The starting design was a 123-residue nanobody set against the RCK C-terminal domain of bll3471, an uncharacterized transporter from Bradyrhizobium diazoefficiens. Every structure and outcome here was computed, and none was confirmed by experiment.

Target sequence: LKAIPGNVLDVLVDNRNLHGRSIRDVADRIGGDARGVFLRALTRHGREAPLSADTRVYVGDVMTLVGSTRNIERAAKQVGQ

Starting nanobody: EVQLVESGGGLVQPGGSLRLSCAASGFSFGGYTMSWVRQAPGKGLEWIGRIDSDGSTYYNPSLKSLVTISRDNSKNTLYLQMNSLRAEDTATYYCARDLPFFQGYYGHVMDYWGQGTTVTVSS

A model of the two together, with the target as the first chain:
Amino acid sequence: LKAIPGNVLDVLVDNRNLHGRSIRDVADRIGGDARGVFLRALTRHGREAPLSADTRVYVGDVMTLVGSTRNIERAAKQVGQ
Amino acid sequence: EVQLVESGGGLVQPGGSLRLSCAASGFSFGGYTMSWVRQAPGKGLEWIGRIDSDGSTYYNPSLKSLVTISRDNSKNTLYLQMNSLRAEDTATYYCARDLPFFQGYYGHVMDYWGQGTTVTVSS
Repeated sequence: LKAIPGNVLDVLVDNRNLHGRSIRDVADRIGGDARGVFLRALTRHGREAPLSADTRVYVGDVMTLVGSTRNIERAAKQVGQ
Repeated sequence: EVQLVESGGGLVQPGGSLRLSCAASGFSFGGYTMSWVRQAPGKGLEWIGRIDSDGSTYYNPSLKSLVTISRDNSKNTLYLQMNSLRAEDTATYYCARDLPFFQGYYGHVMDYWGQGTTVTVSS
């Protein structure tokens, strides 16, 4: 593993409003609550999904977020747990 | 294996200039967008800007007058030039491989990060 700035948190997607939306759509919906938060990976069924703007997010996916604890917690409330 | 190693940090006086470097290996550097991100002590991560494979640059508007991003694909190296440095520019500076699907300043996707280099602006 490479060094990563700040904290890294795996957040389970359980917000039904995100189900089936592209990563671009998810970022737009979270908006300013994603300030200071960077997506590093999306994991589905134990495997990292290919990341593109058209990649869809589904309930049950895990988003790996990078940022300060405060910023990650803020963003995670919009994603799930 | 993908590696990004920043260098060039150090102590600089207010008003000074500094150029940071990011040495890339383990991937086809010239084909990727690269970003700089910083984190001041006790603060969150702040996106500075990016440079696409074709050399196009995009900057955080609040920093645009202070920074210039460039790349030398023949040396697999990314650069950040900073001018007119102030105490608030004290931070750890990271380079990252960028997946630039967005034109906004939020919602960034970056899969590989360097370890960072620290810049301290103090008299």

Residues are numbered sequentially along each chain, not by an antibody scheme. The nanobody sat with both its framework and its CDR3 loop against the target. Framework residues Val37, Leu45, Trp47 and Trp113 gathered around the target's Phe38, while His108 and Met110 of CDR3 made backbone hydrogen bonds with the next residue of that target strand, Leu39. Earlier in the loop, Phe101 lay on target Leu51, Ser52 and Ala53, Phe102 met the helix carrying target Arg24 and Ala27, and Tyr106 covered target Gly31, Gly32, Ala34 and Arg35.

Following F101R and Y112L, the complex showed essentially unchanged predicted binding. Arginine gave up Phe101's packing on target Leu51, Ser52 and Ala53 without finding a lasting partner, and leucine lost Tyr112's faint contact with target Lys2. Neither aromatic ring seemed essential in this setting, but the starting design stayed in place.

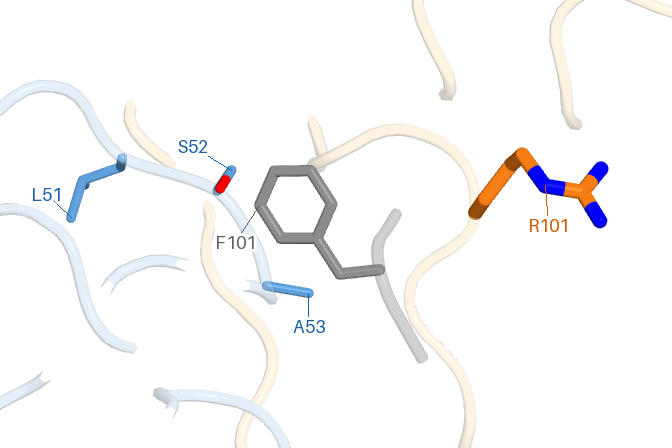
F101R beside target Leu51, Ser52 and Ala53, with the old side chain in gray, the new one in orange and the target's residues in blue. The close-ups each come from a single predicted structure, whose polar contacts are dashed; the text follows the consensus of the predictions, so the two can differ.

The M110D and Y112W mutant was expected to bind far more weakly than the starting design, and it could not be placed reliably on the target. Met110 had rested on target Phe38, whereas Tyr112 only grazed target Lys2. Burying a charged aspartate beside a phenyl ring is a plausible cost, though the bulkier tryptophan may have contributed.

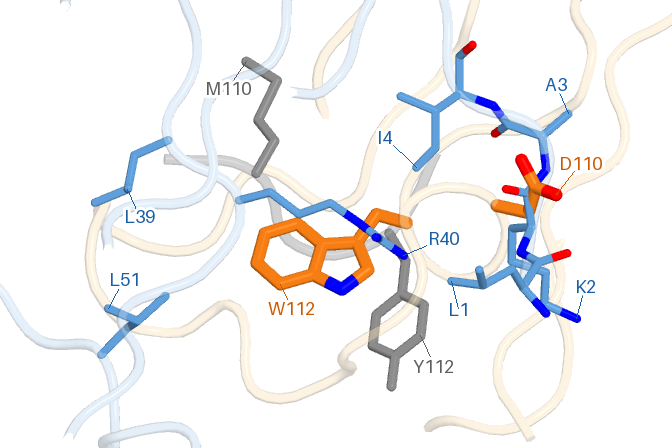
M110D and Y112W laid onto the earlier pose, near target Lys2, Leu39 and Arg40.

G107E with V109I yielded a binder predicted to grip much less firmly than the starting design. Gly107 had sat just within reach of target Ala27 and Ala34, and Val109 had packed on target Leu39. With no dependable pose for the mutant, the cause is a guess: glutamate may have brought charge into a nonpolar spot, or isoleucine may have crowded the strand.

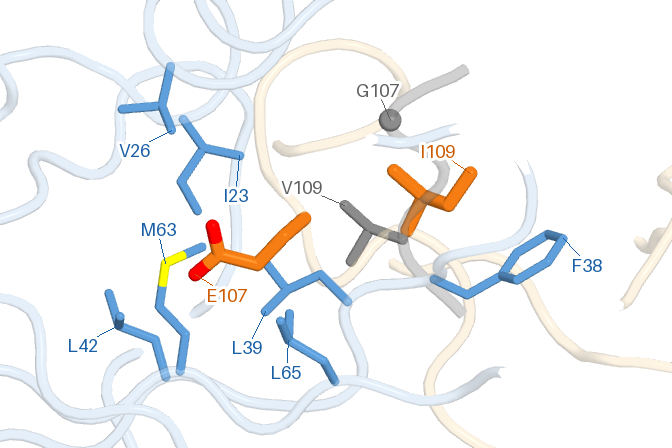
G107E and V109I laid onto the earlier pose, near target Ile23, Phe38, Leu39 and Leu65.

F102D plus M110L versus the starting design came out heavily in favor of the start in predicted binding, and the mutant's position was uncertain. Aspartate might look like a partner for target Arg24, but it removed the ring that had lain on that residue and on Ala27. Leucine also put a branched side chain where flexible methionine had fitted against target Phe38, so either mutation could have been responsible.

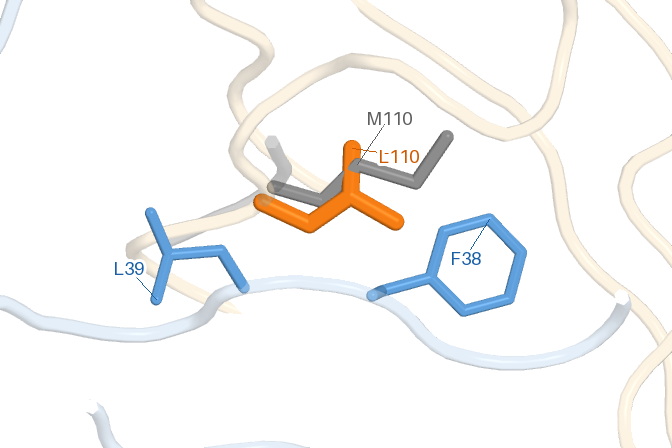
M110L beside target Phe38 and Leu39.

Following F101H and H108I, modelled binding was severely impaired, and no clear arrangement of the complex emerged. Histidine offered a more polar ring to the target loop from Leu51 to Ala53, while isoleucine replaced the flat ring that had met target Phe38. Since position 101 had already accepted arginine, suspicion fell more on H108I, although it was not tested alone.

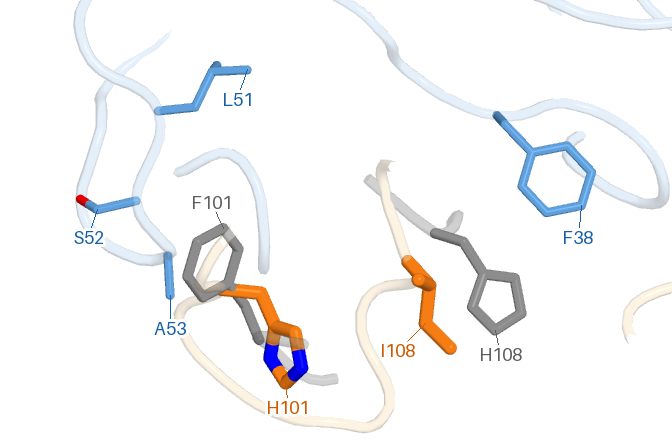
F101H and H108I laid onto the earlier pose, with target Phe38, Leu51, Ser52 and Ala53.

The Y106T and M110V mutant was predicted to bind much more weakly than the starting design and had no trustworthy pose. Both mutations put short, beta-branched side chains in place of longer ones. Threonine probably could not cover the target surface from Gly31 to Arg35 as tyrosine had, and valine may have fallen short of target Phe38.

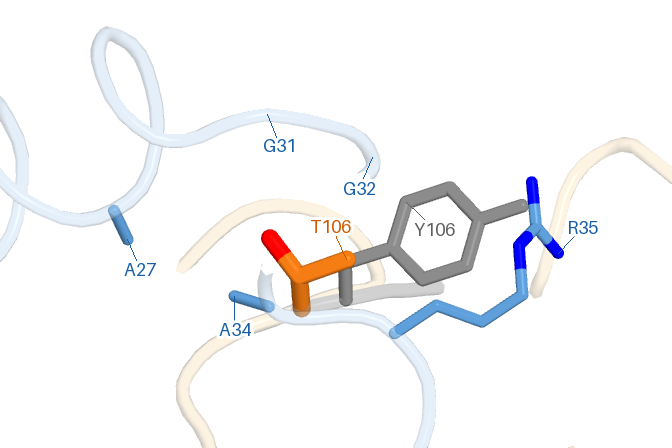
Y106T with target Ala27, Gly31, Gly32, Ala34 and Arg35.

G31S with F102W produced a binder computed to hold the target more firmly, and it became the best design so far. The binder's position 31, in CDR1, made no lasting contact before or after. Trp102 packed on target Arg24 but lacked phenylalanine's contact with Ala27, and framework Gln39 gained a hydrogen bond to the backbone of target Gly6. A broad indole can lie well along an arginine, but the gain could not be assigned to either mutation.

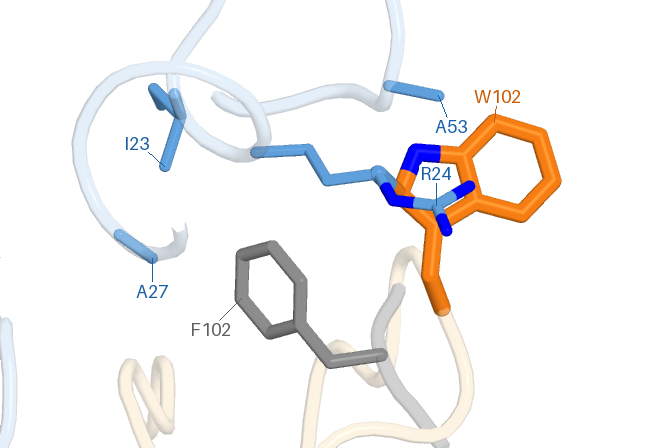
F102W with target Ile23, Arg24, Ala27 and Ala53.

V109E versus the best design so far gave a large predicted advantage to the existing design. Valine had packed on target Leu39, between the binder residues that hydrogen-bonded to that strand, and with glutamate the complex had no well-defined structure. As a lone mutation, this was good evidence that a negative charge was unwelcome here, probably because it would have to shed water against a leucine.

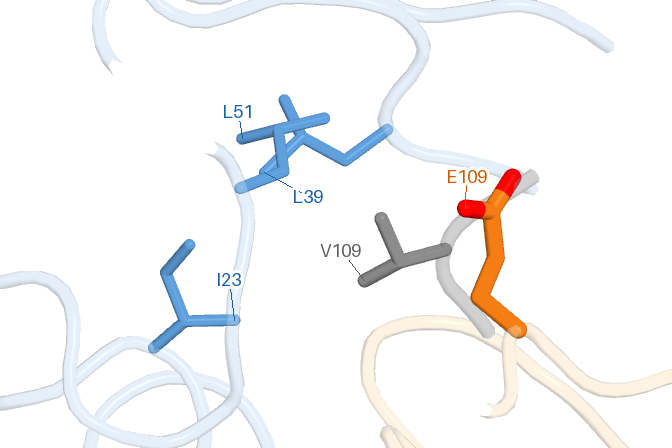
V109E with target Ile23, Leu39 and Leu51.

Following F101P and W102Y, predicted binding fell sharply and the binder's placement became unreliable. In the best design so far, Phe101 reached target Ile23 as well as Leu51, Ser52 and Ala53, and Trp102 lay on target Arg24. Proline removes a backbone NH and restricts the chain, so it may have bent the loop away, while tyrosine offered less surface than tryptophan.

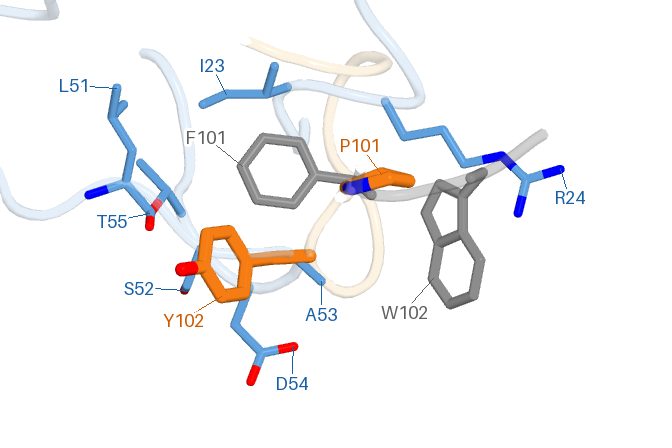
F101P and W102Y laid onto the earlier pose, near target Ile23, Arg24 and Leu51 through Thr55.

The V109Y and M110Y mutant was expected to show far weaker binding than the best design so far. Val109 and Met110 had fitted against target Leu39 and Phe38 respectively, and no convincing pose was found with the tyrosines. Backbone hydrogen bonds need the chains to approach closely, which a pair of bulky rings may have prevented.

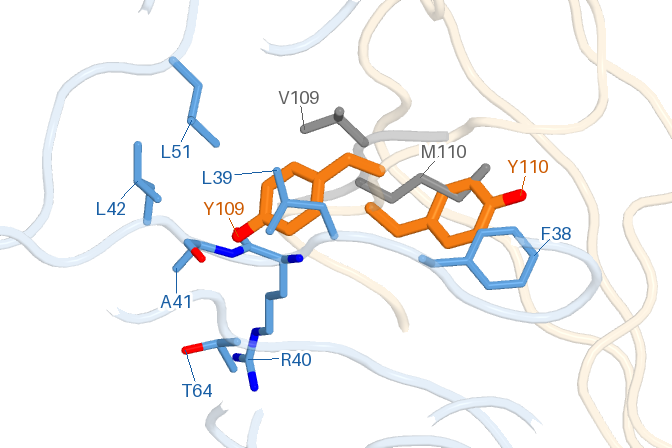
V109Y and M110Y laid onto the earlier pose, along target Phe38 through Leu42.

F101G yielded a binder with a looser predicted grip than the best design so far, and its pose was uncertain. Glycine removed the whole side chain that had touched target Ile23, Leu51, Ser52 and Ala53. Lost packing may not be the full explanation, because arginine had earlier been tolerated without steady contacts. Glycine's extra flexibility could also have unsettled the loop.

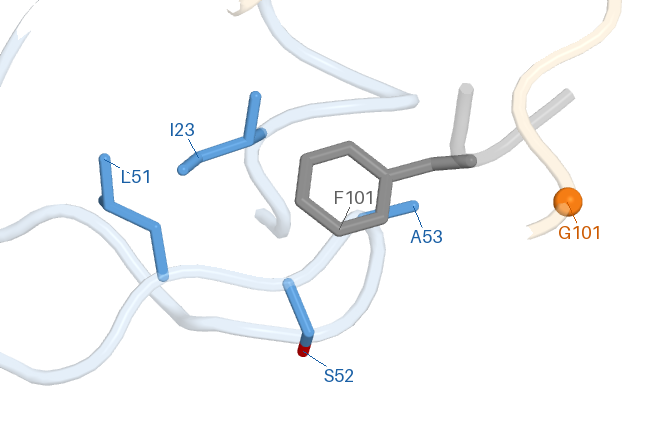
F101G with target Ile23, Leu51, Ser52 and Ala53.

Y105P plus G107F versus the best design so far went to the mutant in predicted binding, and both mutations were carried forward. Where glycine had merely brushed target Ala27 and Ala34, Phe107 packed on both and reached Ile30, Leu39 and Leu65, apparently filling a hydrophobic hollow between the target's helices and strands. Position 105 stayed off the target as either residue. The new packing is the more visible explanation, but proline may have helped by shaping the loop.

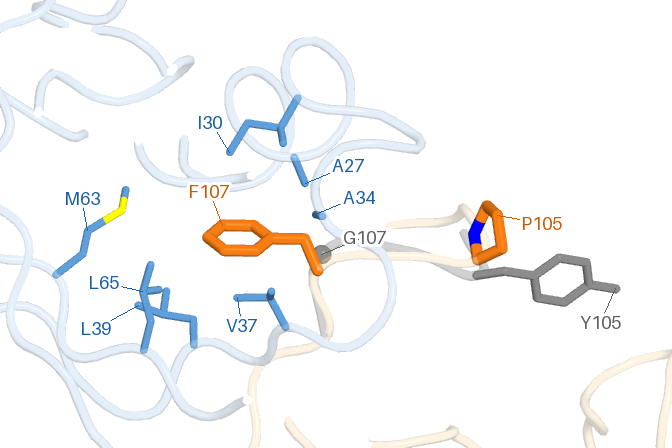
G107F and Y105P, with target residues including Ala27, Ile30, Ala34, Leu39 and Leu65.

Following F101N and D111Y, the complex showed greatly impaired predicted binding. Tyr111 packed on target Arg40, which aspartate had hardly reached, but Asn101 left the target's Leu51 to Ala53 loop and only skimmed Arg24. The binder's Leu99 slid from target Leu51 to Ser52, and its Trp113 and Gln115 lost contact with target Val66 and Ala3 respectively. The local gain seems to have been outweighed by loosening across the interface.

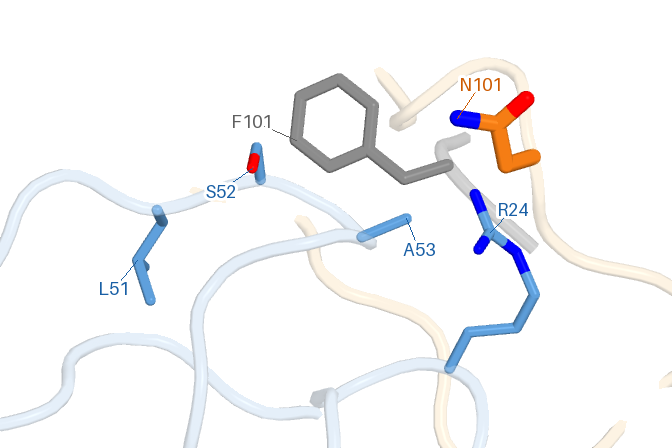
F101N with target Arg24, Leu51, Ser52 and Ala53.

The W102F and H108F mutant was predicted to bind on par with the best design so far and was not kept. Phe108 preserved histidine's packing on target Phe38 and its backbone bond to Leu39, suggesting that another flat ring could serve there. Trp102 had by now settled against target Ile23, Arg24 and Ala27, which Phe102 touched only lightly, and the binder's Phe101 lost target Leu51. Those losses were either minor or offset.

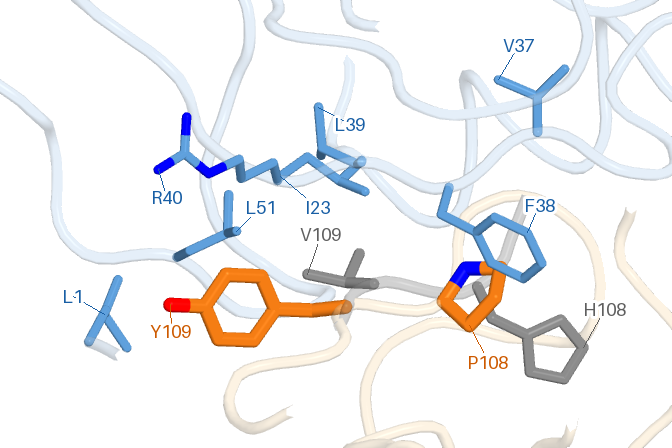
V109Y and H108P with target Val37, Phe38, Leu39 and Arg40.

That pairing, H108P with V109Y, had been tried just before the W102F and H108F mutant, from the same design, and yielded a binder predicted to grip far less firmly, with no reliable pose. Unlike phenylalanine, proline constrains the backbone and lacks an amide hydrogen, so it could have disrupted the pairing with target Leu39. Tyrosine may again have been too large for valine's place against that residue.

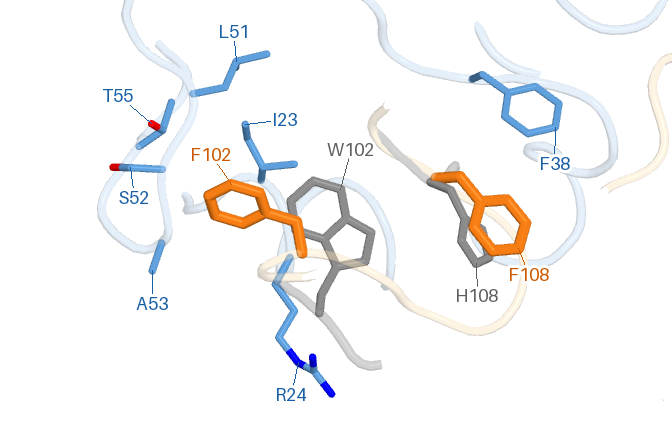
W102F and H108F with target Ile23, Arg24, Phe38 and Leu51.

F101I plus V109L versus the best design so far favored the existing design in modelled binding. Ile101 kept target Ser52 and Ala53, added Ile23 and made a backbone hydrogen bond to Arg24, while Leu109 reached beyond target Leu39 to Leu51. However, neither Ile101 nor the binder's Leu99 now packed on Leu51. The longer leucine may have displaced its neighbors, a reminder that new contacts need not mean a better fit.

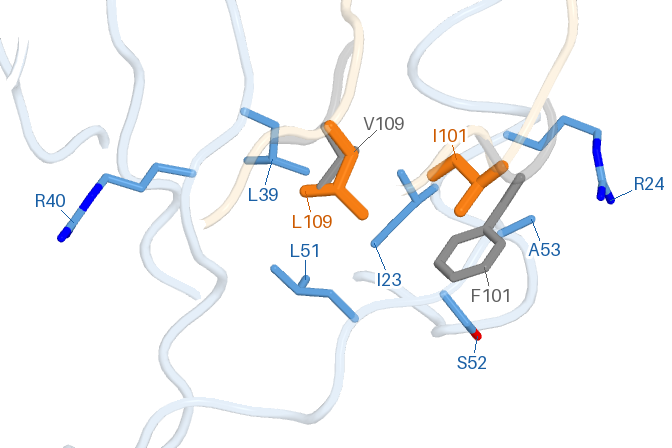
F101I and V109L with target Ile23, Arg24, Leu39 and Leu51 through Ala53.

Following W102L, the complex showed improved predicted binding, and the mutant became the best design so far. Leucine kept tryptophan's contacts with target Ile23, Arg24 and Ala27, and the neighboring Phe101 regained target Ile23. With Phe107 in place, a compact hydrophobic side chain may have covered the helix while leaving Phe101 more room to settle.

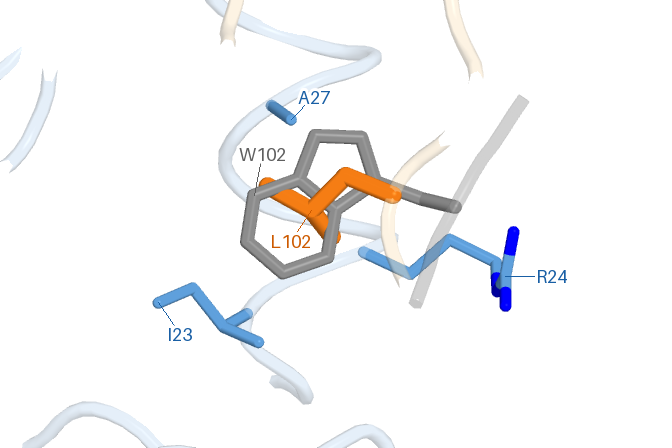
W102L with target Ile23, Arg24 and Ala27.

The Q103N mutant was expected to bind about as well as the best design so far, so it was not adopted. Glutamine had no lasting contact, and the shorter asparagine only grazed target Arg24. Exchanging similar amides at the edge of the interface apparently mattered little.

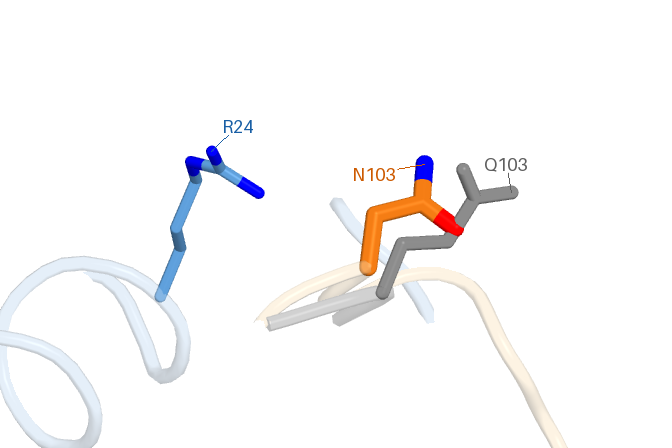
Q103N beside target Arg24.

Q103N together with G104S yielded a binder predicted to grip more firmly than the best design so far, and both were kept. Neither position had a steady target contact before or after, so the contacts do not explain the gain. Because Q103N alone had tied, G104S appeared to make the difference, by itself or with asparagine, perhaps by limiting the loop's flexibility.

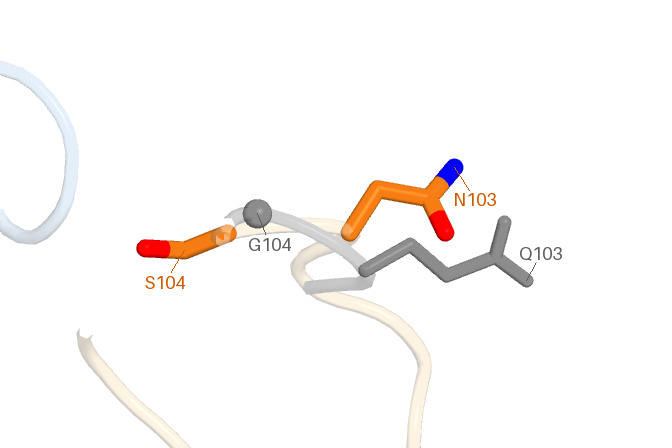
Q103N and G104S, with no target residue close enough to be drawn.

That mutant was the best design overall, with far better predicted binding than the start and a confidently modelled interface. It carried G31S, F102L (by way of tryptophan), Q103N, G104S, Y105P and G107F.

Final nanobody: EVQLVESGGGLVQPGGSLRLSCAASGFSFGSYTMSWVRQAPGKGLEWIGRIDSDGSTYYNPSLKSLVTISRDNSKNTLYLQMNSLRAEDTATYYCARDLPFLNSPYFHVMDYWGQGTTVTVSS

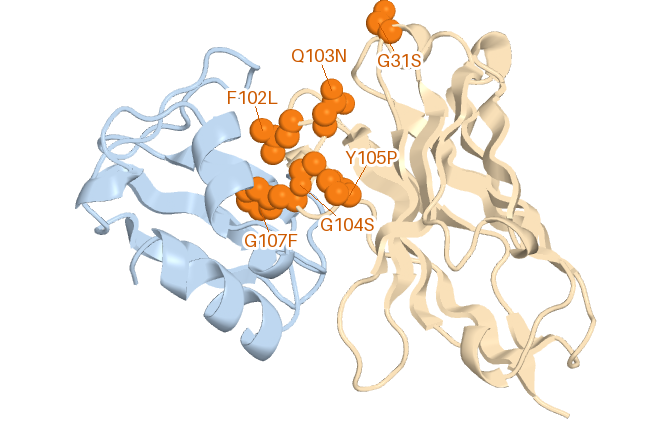
The whole final complex, with the target in pale blue, the binder in pale orange and the side chains that differ from the start as orange spheres.

Against this target, the predictions favor a binder built around the target's Phe38 and Leu39. Framework Val37, Leu45, Trp47 and Trp113 enclose Phe38, while CDR3 positions 108 and 110 pair their backbones with Leu39. That stretch did best with a flat ring at 108, valine at 109 and methionine at 110. Nearby, the favored design has phenylalanine at 107 in the hollow by target Ala27, Ala34 and Leu65, tyrosine at 106 over target Gly31 to Arg35, leucine at 102 on the target helix, and phenylalanine at 101 bridging that helix and the target's Leu51 loop. Positions 103 to 105 seem to matter through loop shape, if at all individually.

The predictions argue most directly against glutamate at 109 and glycine at 101. Less certainly, because the mutations came in pairs, they also discourage acidic residues at 102, 107 or 110, tyrosines at 109 or 110, shortened side chains at 106 or 110, and proline at 101 or 108, where the loop lies against the target.